Side chain changes in a minibinder against a bacterial PIN domain protein

The surface covered by this binder was a stretch of helices and loops on a bacterial PIN domain-containing protein, with exposed hydrophobic side chains lying among charged and polar ones. The binder was an 80-residue miniprotein with three helices. Every structure here was computed, and every verdict on binding came from a prediction of interface quality, with nothing measured.

The target, possibly one domain of a longer protein: MTEHIFVDTSALIALGNKRDAFHFQAIGINDKLSRSNITFVTTSAILLEFGNAFSTVTLKPFAIKLIDAIRQSKKWTSILVDENIISRSFELYRQMMDKEWGLVDCASIHVAKNMGIKDIFSTDHHFEQAGFQILLKRPA

The starting binder: NEEEEDEEEIKRDVKFYLDIYKRRVKANGRKVDPEDEKKFKKKLEKALKEIAKSDSDEVVFLLQGFFFFHFFLFFPPPRQ

Modelled complex:
């Protein structure tokens, strides 16, 4: 039985930047998960968000290699954010007037919930508010 | 002193990444070749020293992504 772990932009940033507060934690988690029988899950919205953030001439080659590796890997699944997911995400976005959940967060929450995912490779506490377990936590 | 603290940090980081490299090689059903390990360790030390000197997060991303962790972070295990 294959376990799925959802990955968002914050985890990708932590993995790629040694100075990120979560870097060493993220590298250790990725090492452990990559050697186990799991599938990493992300969305086309996360890939667009990451790619857009890394568009400087210096960073773009890194972003290209990462996105290419994710799209070609059997260990990764990227869920297309189609019109149905956009509609469901916007419904959630509208309902949560008292939360600062972005629309990409809502799409991530919808996809993860629909797939029965419990663990999110992320630093974002919005996933905890939505009832998920985040894997990147600040020390107590 | 800052130079001693940087050298100690680099030694810890080298051990951390080198241990991951060795685990990845073994997980792919291969033995760690001492010459490949030595070459990887030298590249690792060089990159970490350059990262320690840099004031730019952009340079840190480039050095880490291009030389250090593309193989580890973004390559899948060999296909069955």
């Amino acid at each position: 039985m294959t376990e799925h772990i959802f990955v968002d932009t914050s985890a990708l940033i932590a993995l790629g930047n040694k100075r990120d507060a979560f870097h060493f934690q993220a590298i250790g988690i990725n090492d452990k998960l990559s050697r186990s029988n799991i599938t990493f899950v992300t969305t086309s919205a996360i890939l667009l968000e990451f790619g857009n953030a890394f568009s400087t001439v210096t960073l773009k080659p890194f972003a290209i290699k990462l996105i290419d590796a994710i799209r070609q890997s059997k260990k990764w699944t990227s869920i297309l954010v189609d019109e149905n997911i956009i509609s469901r995400s916007f419904e959630l976005y509208r309902q949560m007037m008292d939360k600062e959940w972005g629309l990409v967060d809502c799409a991530s929450i919808h996809v993860a919930k629909n797939m029965g995912i419990k663990d999110i490779f992320s630093t974002d506490h919005h996933f905890e508010q939505a009832g998920f377990q985040i894997l990147l936590k600040r020390p107590a | 002193n800052e130079e001693e603290e940087d050298e100690e940090e680099i030694k810890r980081d080298v051990k951390f990444y080198l241990d991951i490299y060795k685990r990845r090689v073994k997980a792919n059903g291969r033995k760690v070749d001492p010459e490949d390990e030595k070459k990887f360790k030298k590249k690792l030390e060089k990159a970490l020293k350059e990262i320690a000197k840099s004031d730019s997060d952009e340079v840190v991303f480039l050095l880490q992504g291009f030389f250090f962790f593309h193989f580890f972070l973004f390559f899948p295990p060999p296909r069955q």

At the start, the binder's first helix ran along the target from Lys18 and Phe24 to Asp31 and Arg35. Its second helix reached target Lys18 and Arg19, and its third lay against that same loop and the patch around target Leu59 and Phe62. Each mutant was made from the working design, the best so far, and compared with it. All changes were in the binder.

Mutant 1 changed Phe61 to Leu in the third helix, where the ring had packed against target Ile13, Gly16, Asn17, Phe54, Leu59 and Phe62. Computed binding went down sharply, and the change was dropped. The mutant could not be placed reliably on the target. Leucine is hydrophobic too, so the trouble may have been its particular shape in this patch.

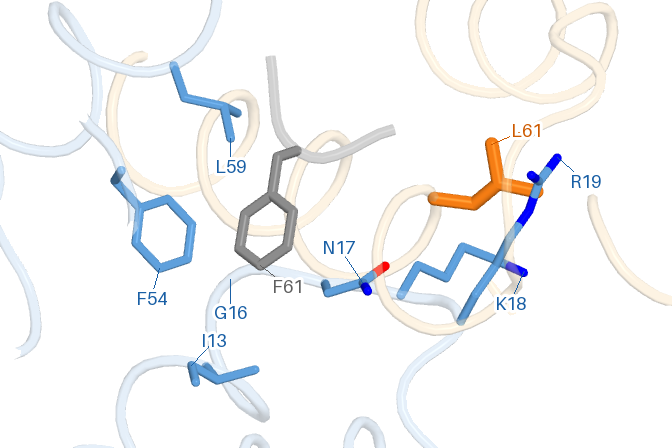
Phe61 to Leu, overlaid on the working design's pose near target Ile13, Asn17, Phe54 and Leu59, with the old side chain gray, the new one orange and target residues blue. Dashes in these pictures mark polar contacts in a single prediction; the description keeps to bonds found in a majority of the models.

Mutant 2 changed Arg23 to Tyr in the first helix. The arginine had formed a salt bridge with target Asp31 and rested on target Arg35, despite their like charges. Computed binding went down, so the arginine stayed. No dependable pose emerged, but a neutral tyrosine cannot make the salt bridge, which probably mattered more than relief from the repulsion.

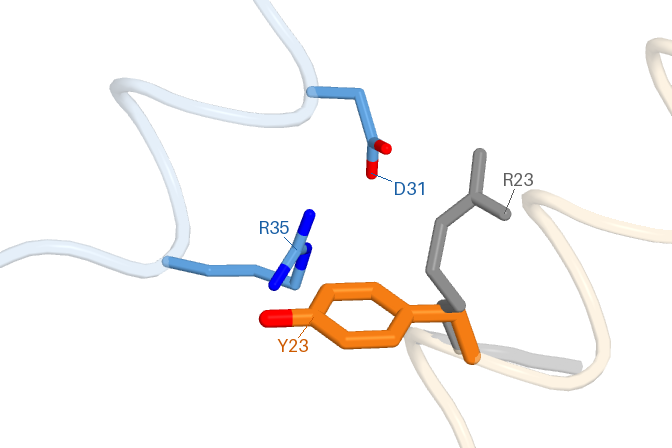
Arg23 to Tyr, overlaid on the working design's pose beside target Asp31 and Arg35.

Mutant 3 combined Tyr17 to Phe in the first helix with Leu73 to Asn in the third. The tyrosine had hydrogen-bonded to target His23 and packed on target Phe24, while the leucine only grazed target Asn30. Computed binding went far down, and neither change was kept. The binder's placement became uncertain. Losing either a hydroxyl or a hydrophobic side chain could have been responsible.

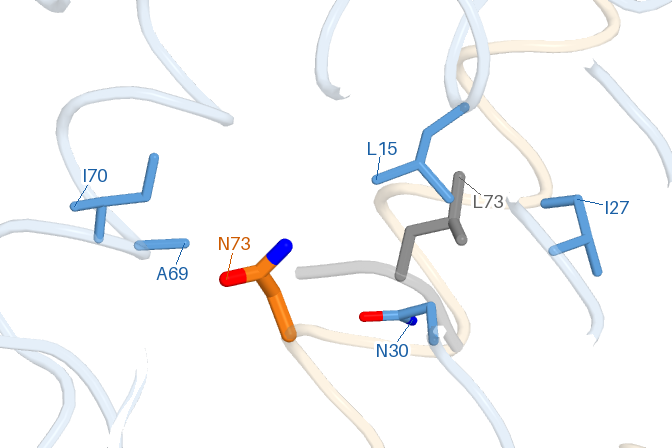
Leu73 to Asn, overlaid on the working design's pose near target Leu15, Ile27 and Asn30.

Mutant 4 changed Ala52 to Arg in the second helix and Ser54 to Arg in the following loop. The alanine had brushed target Arg19, and the serine had made a backbone hydrogen bond to it. The pair sent computed binding down and was discarded. There was no trustworthy pose to inspect, though two bulky positive side chains beside a target arginine could well have caused crowding or repulsion.

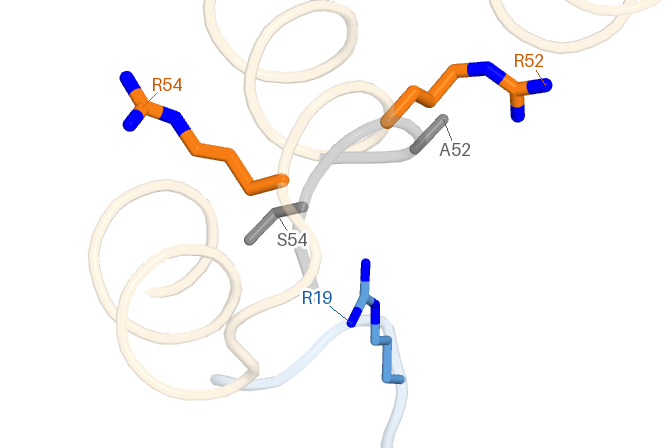
Ala52 to Arg and Ser54 to Arg beside target Arg19.

Mutant 5 changed Ile20 to Val in the first helix and Ala52 to Val in the second. The isoleucine had packed on target Asp31, and the alanine lay at the fringe of target Arg19. Computed binding went up, making this the working design. Both valines kept the old contacts, while binder Gln64 lost its packing on target Asn17. The contacts did not explain the gain.

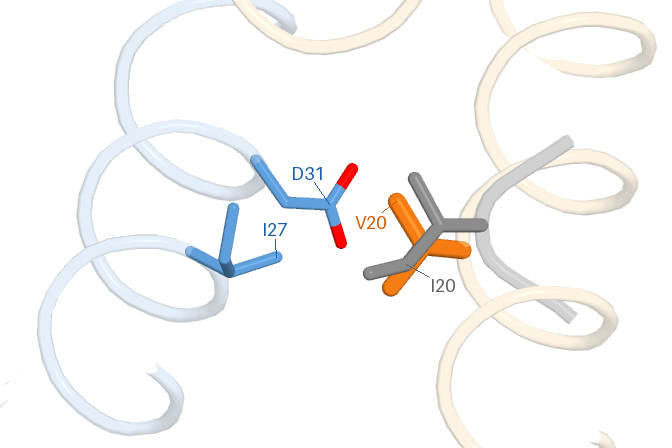
Ile20 to Val near target Ile27 and Asp31.

Mutant 6 changed Tyr17 to Phe alone, at the position that hydrogen-bonded to target His23 and leaned on target Phe24. Computed binding went down steeply, and the tyrosine was retained. The prediction gave no settled pose. Since only the hydroxyl had been removed, its bond to the histidine was probably important. This change might have been enough to account for mutant 3.

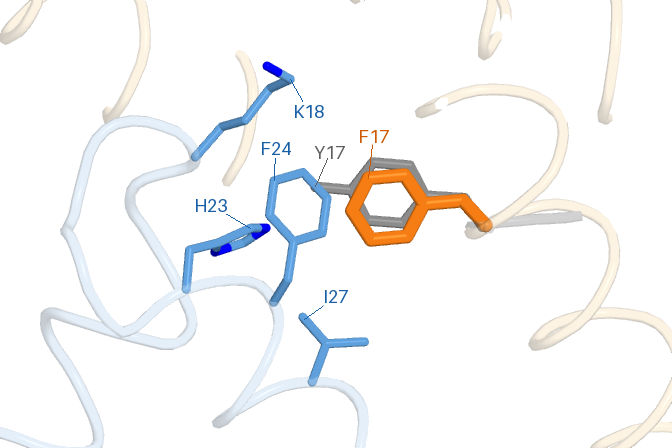
Tyr17 to Phe, overlaid on the working design's pose near target His23 and Phe24.

Mutant 7 paired Gln64 to Thr in the third helix with Pro77 to Ile in the tail. The glutamine had packed on target Lys18 and hydrogen-bonded to its backbone, whereas the proline had no consistent partner by then. Computed binding went up, and both changes were carried forward. Thr64 preserved the hydrogen bond and packed on target Gly16, Asn17 and Lys18, while Ile77 found no stable contact. Elsewhere, binder Arg24 lost a hydrogen bond to target Ser34, and binder Val60 lost touch with target Asn17. A short polar side chain may have nestled better against the loop, though it was not tested alone.

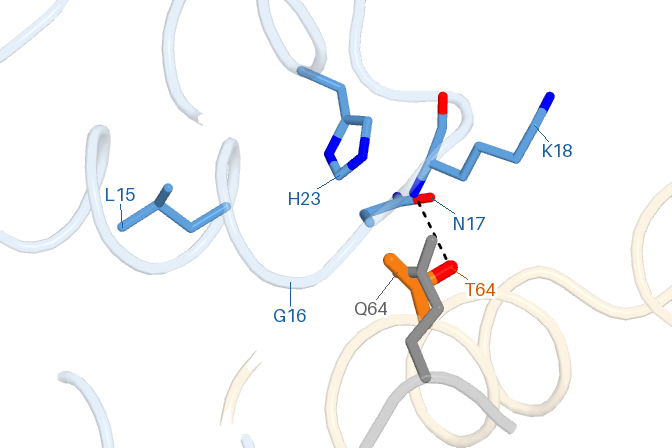
Gln64 to Thr against target Gly16, Asn17 and Lys18.

Mutant 8 changed Asp13 to Gln in the first helix and Leu73 to Asn in the third. The aspartate had formed a salt bridge with target Lys18 and packed on it and target Phe24. The leucine, in this model, had packed on target Leu15 and Ile27, with a backbone hydrogen bond to target Asn30. Down went computed binding, by a wide margin, and the pair was rejected. Without a reliable pose, the lost charge and the lost hydrophobic packing were both plausible causes.

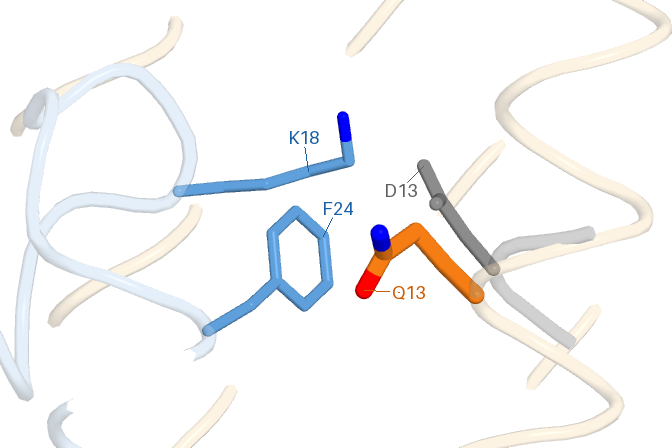
Asp13 to Gln, overlaid on the working design's pose beside target Lys18 and Phe24.

Mutant 9 changed Ser54 to Thr, at the loop position with a backbone hydrogen bond to target Arg19. Computed binding went up, and the threonine joined the working design. The hydrogen bond persisted and nothing new appeared, so the contacts offered no explanation. The branched side chain may have steadied the loop.

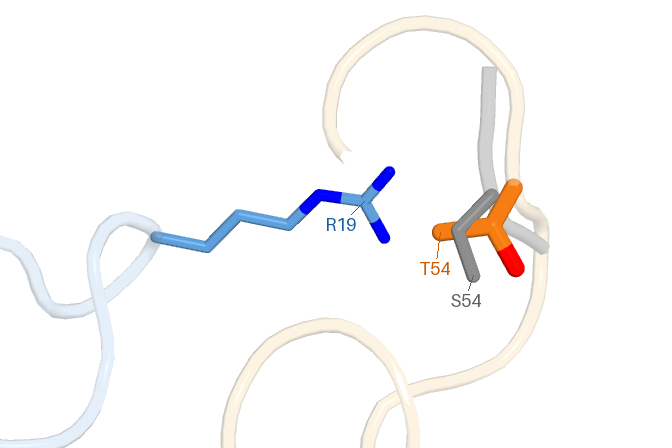
Ser54 to Thr beside target Arg19.

Mutant 10 changed Asp13 to Leu in the first helix and Phe68 to Trp in the third. The aspartate had paired with target Lys18 and touched target Phe24, and the phenylalanine had rested on target Leu15 and Ile27. The result was a large step down in computed binding, and both were abandoned. No clear binding arrangement was predicted. As in mutant 8, a salt bridge partner was gone, but the larger ring might also have been too bulky.

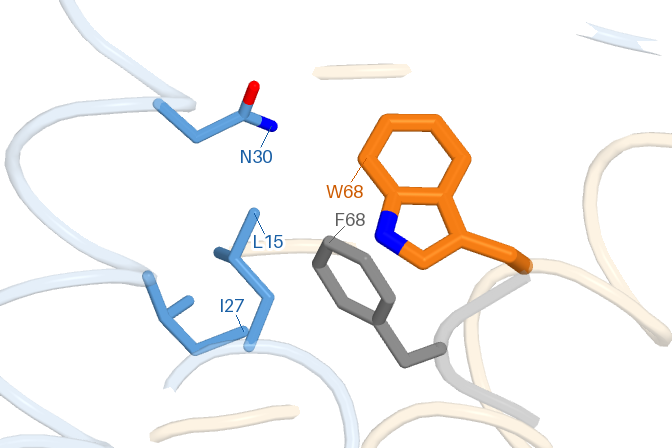
Phe68 to Trp, overlaid on the working design's pose near target Leu15, Ile27 and Asn30.

Mutant 11 changed Arg24 to Gln in the first helix and Phe61 to Val in the third. The arginine had only skimmed target Asp31 and Ser34, while the phenylalanine still occupied the patch around target Phe54, Leu59 and Phe62. Computed binding went up, and the working design took both. Gln24 hydrogen-bonded to target Ser34 and Asp31, including the aspartate's backbone. Val61 held those three hydrophobic partners and target Asn17 but no longer reached target Ile13 or Gly16, and binder Asp13 stopped packing on target Lys18. The new hydrogen bonds may have helped, though neither change was isolated. Why valine was tolerated where leucine had not been was unclear, since the rest of the binder also differed.

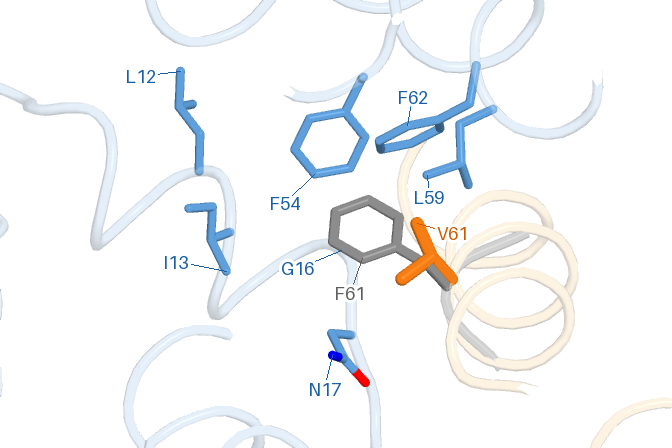
Phe61 to Val among target Asn17, Phe54, Leu59 and Phe62.

Mutant 12 changed Phe71 to Ala and Leu73 to Phe, both in the third helix. The phenylalanine had no regular partner, and the leucine now just reached target Leu66. Computed binding stayed about level, so neither was adopted. Ala71 made no steady contact, Phe73 packed on target Leu66, Ala69, Ile70 and Trp76, and binder Asp13 regained its packing on target Lys18. The extra contacts brought no evident benefit, unless the alanine offset it.

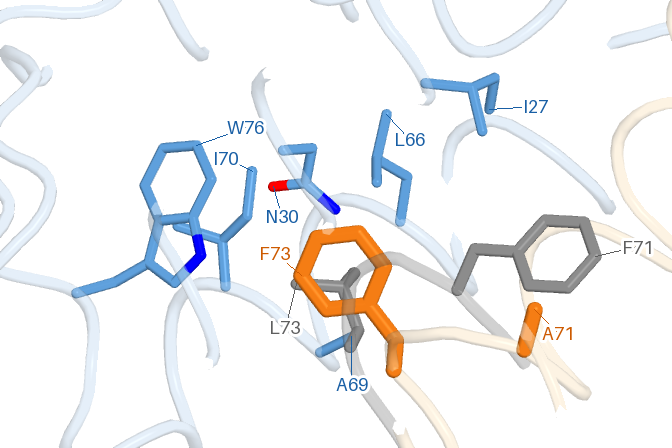
Phe71 to Ala and Leu73 to Phe near target Ile27, Leu66, Ala69, Ile70 and Trp76.

Mutant 13 changed Ser56 to Asp in the loop before the third helix, where the serine had no lasting contact with the target. Computed binding hardly moved, and the serine remained. The aspartate found no partner either, which probably explained the indifference. In the tail, binder Arg79 lost its packing on target Lys74.

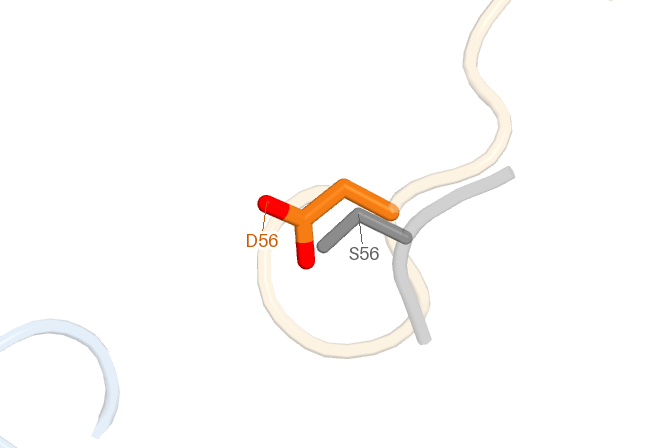
Ser56 to Asp, with no target residue close enough to draw.

Mutant 14 changed Glu9 to Ile in the first helix and Ile77 to Tyr in the tail. The glutamate had made a salt bridge with target Lys18, and the isoleucine had by now settled on target Ser34 and Arg35. Computed binding went a long way down, and the mutant was set aside. Its pose was unresolved. Removing an acid from beside the lysine was a likely cause, but the tyrosine could not be ruled out.

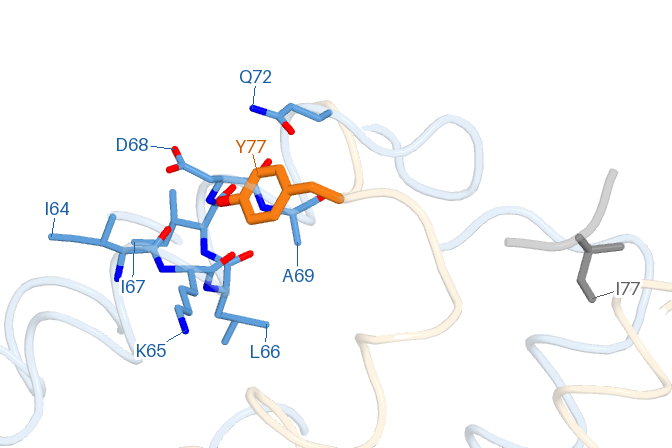
Ile77 to Tyr, overlaid on the working design's pose near target Lys65, Asp68, Ala69 and Gln72.

Mutant 15 changed Phe16 to Tyr, at a first-helix position that packed on target Phe24 and Ile27. With this change computed binding went down, so the phenylalanine stayed. The tyrosine kept both contacts but added no hydrogen bond. Binder Asp13 shifted its packing from target Phe24 to Lys18, and binder Arg79 left target Lys74. An unpaired hydroxyl may have suited this hydrophobic spot poorly.

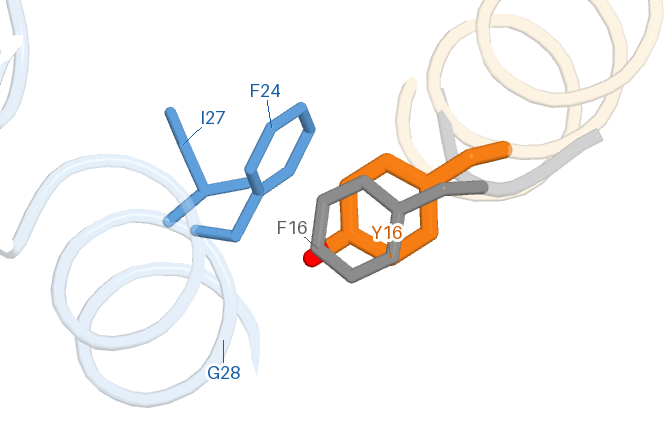
Phe16 to Tyr near target Phe24, Ile27 and Gly28.

Mutant 16 changed Phe72 to Leu in the third helix, where the ring had no persistent partner. Computed binding was essentially unchanged, and the change was not kept. The leucine was similarly unengaged, which fit the result, although binder Asp13 gained packing on target Lys18 and binder Phe74 on target Trp76.

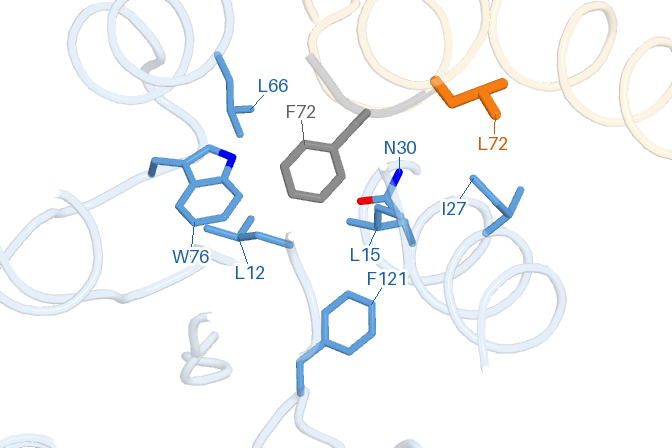
Phe72 to Leu near target Leu15, Ile27, Asn30 and Leu66.

Mutant 17 changed Thr64 to Ile. This third-helix threonine had packed along target Gly16, Asn17 and Lys18 and hydrogen-bonded to the lysine's backbone. Computed binding went down, leaving the working design as it was. The isoleucine kept only the packing on the lysine. Binder Asp13 and Val60 gained contact with that lysine too, and binder Phe75 with target Ser73, while binder Arg79 lost target Lys74. Glutamine and threonine could both donate a hydrogen bond, and isoleucine's inability to do so was the likely problem.

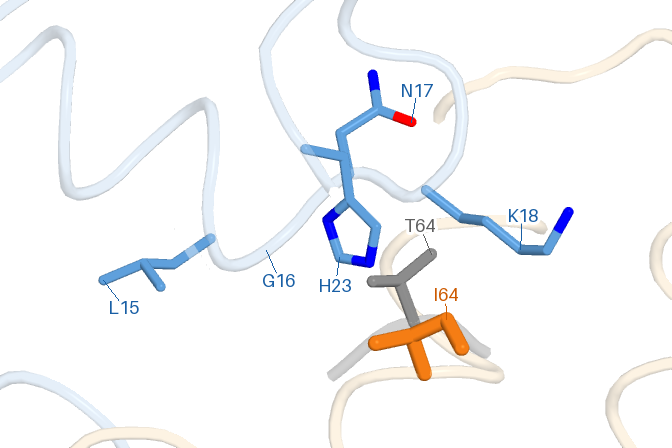
Thr64 to Ile against target Gly16, Asn17 and Lys18.

Mutant 18 changed Phe71 to Met in the third helix, where the ring had made no steady contact. Computed binding went up, and the methionine was kept. It touched target Ile27 only lightly, but neighboring binder Phe72 now packed on target Ile27 and Asp31, while binder Arg79 lost target Lys74. The flexible side chain may have helped indirectly, by letting its neighbor settle.

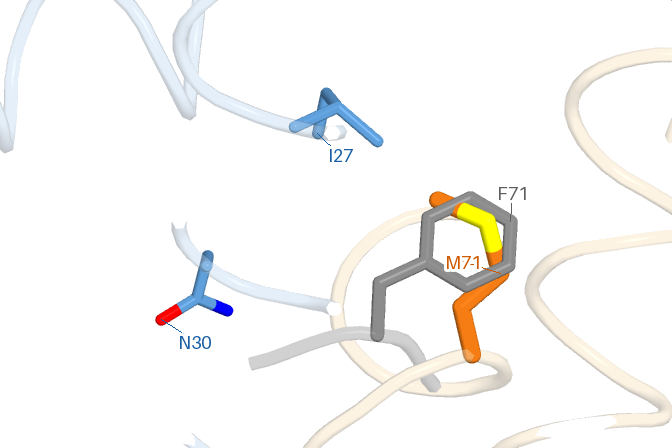
Phe71 to Met near target Ile27 and Asn30.

Mutant 18 was the best design overall, with computed binding far up from the start and a confidently predicted interface. It carried Val20, Gln24, Val52, Thr54, Val61, Thr64, Met71 and Ile77.

The final binder: NEEEEDEEEIKRDVKFYLDVYKRQVKANGRKVDPEDEKKFKKKLEKALKEIVKTDSDEVVVLLTGFFFFHMFLFFPIPRQ

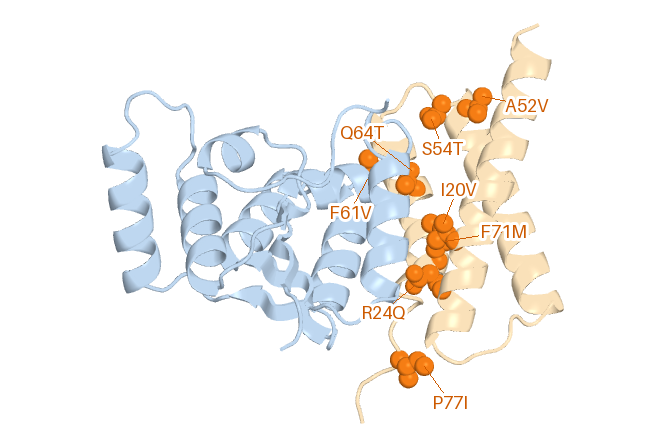
The whole final complex, with the target pale blue, the binder pale orange and side chains that differ from the start as orange spheres.

The predictions favored a binder that met the target's Lys18 and Arg19 loop with acids and hydrogen bonds. Binder Glu9 and Asp13 paired with the lysine, binder Asp57 paired with the arginine, and binder Thr64 bonded to the loop's backbone. Position 64 did best with a hydrogen bond donor, and positions 52 and 54 with modest side chains such as valine and threonine. Along the binder's first helix, the predictions favored Tyr17 for target His23, an unsubstituted ring at 16 for target Phe24 and Ile27, and Arg23 for target Asp31. Binder Gln24, introduced alongside another change, added hydrogen bonds to target Asp31 and Ser34.

The third helix supplied much of the hydrophobic packing, with binder Val61 on target Leu59 and Phe62, binder Phe68 and Phe72 on target Ile27, and binder Phe69 on target Phe62 and Leu66. Methionine was preferred to phenylalanine at 71. The predictions argued against removing the hydroxyl at 17, adding one at 16, or using tyrosine at 23, leucine at 61 or isoleucine at 64. They also disfavored arginines at 52 and 54 together, loss of the acid at 9 or 13, asparagine at 73, tryptophan at 68 and tyrosine at 77, though these were only ever tested in pairs.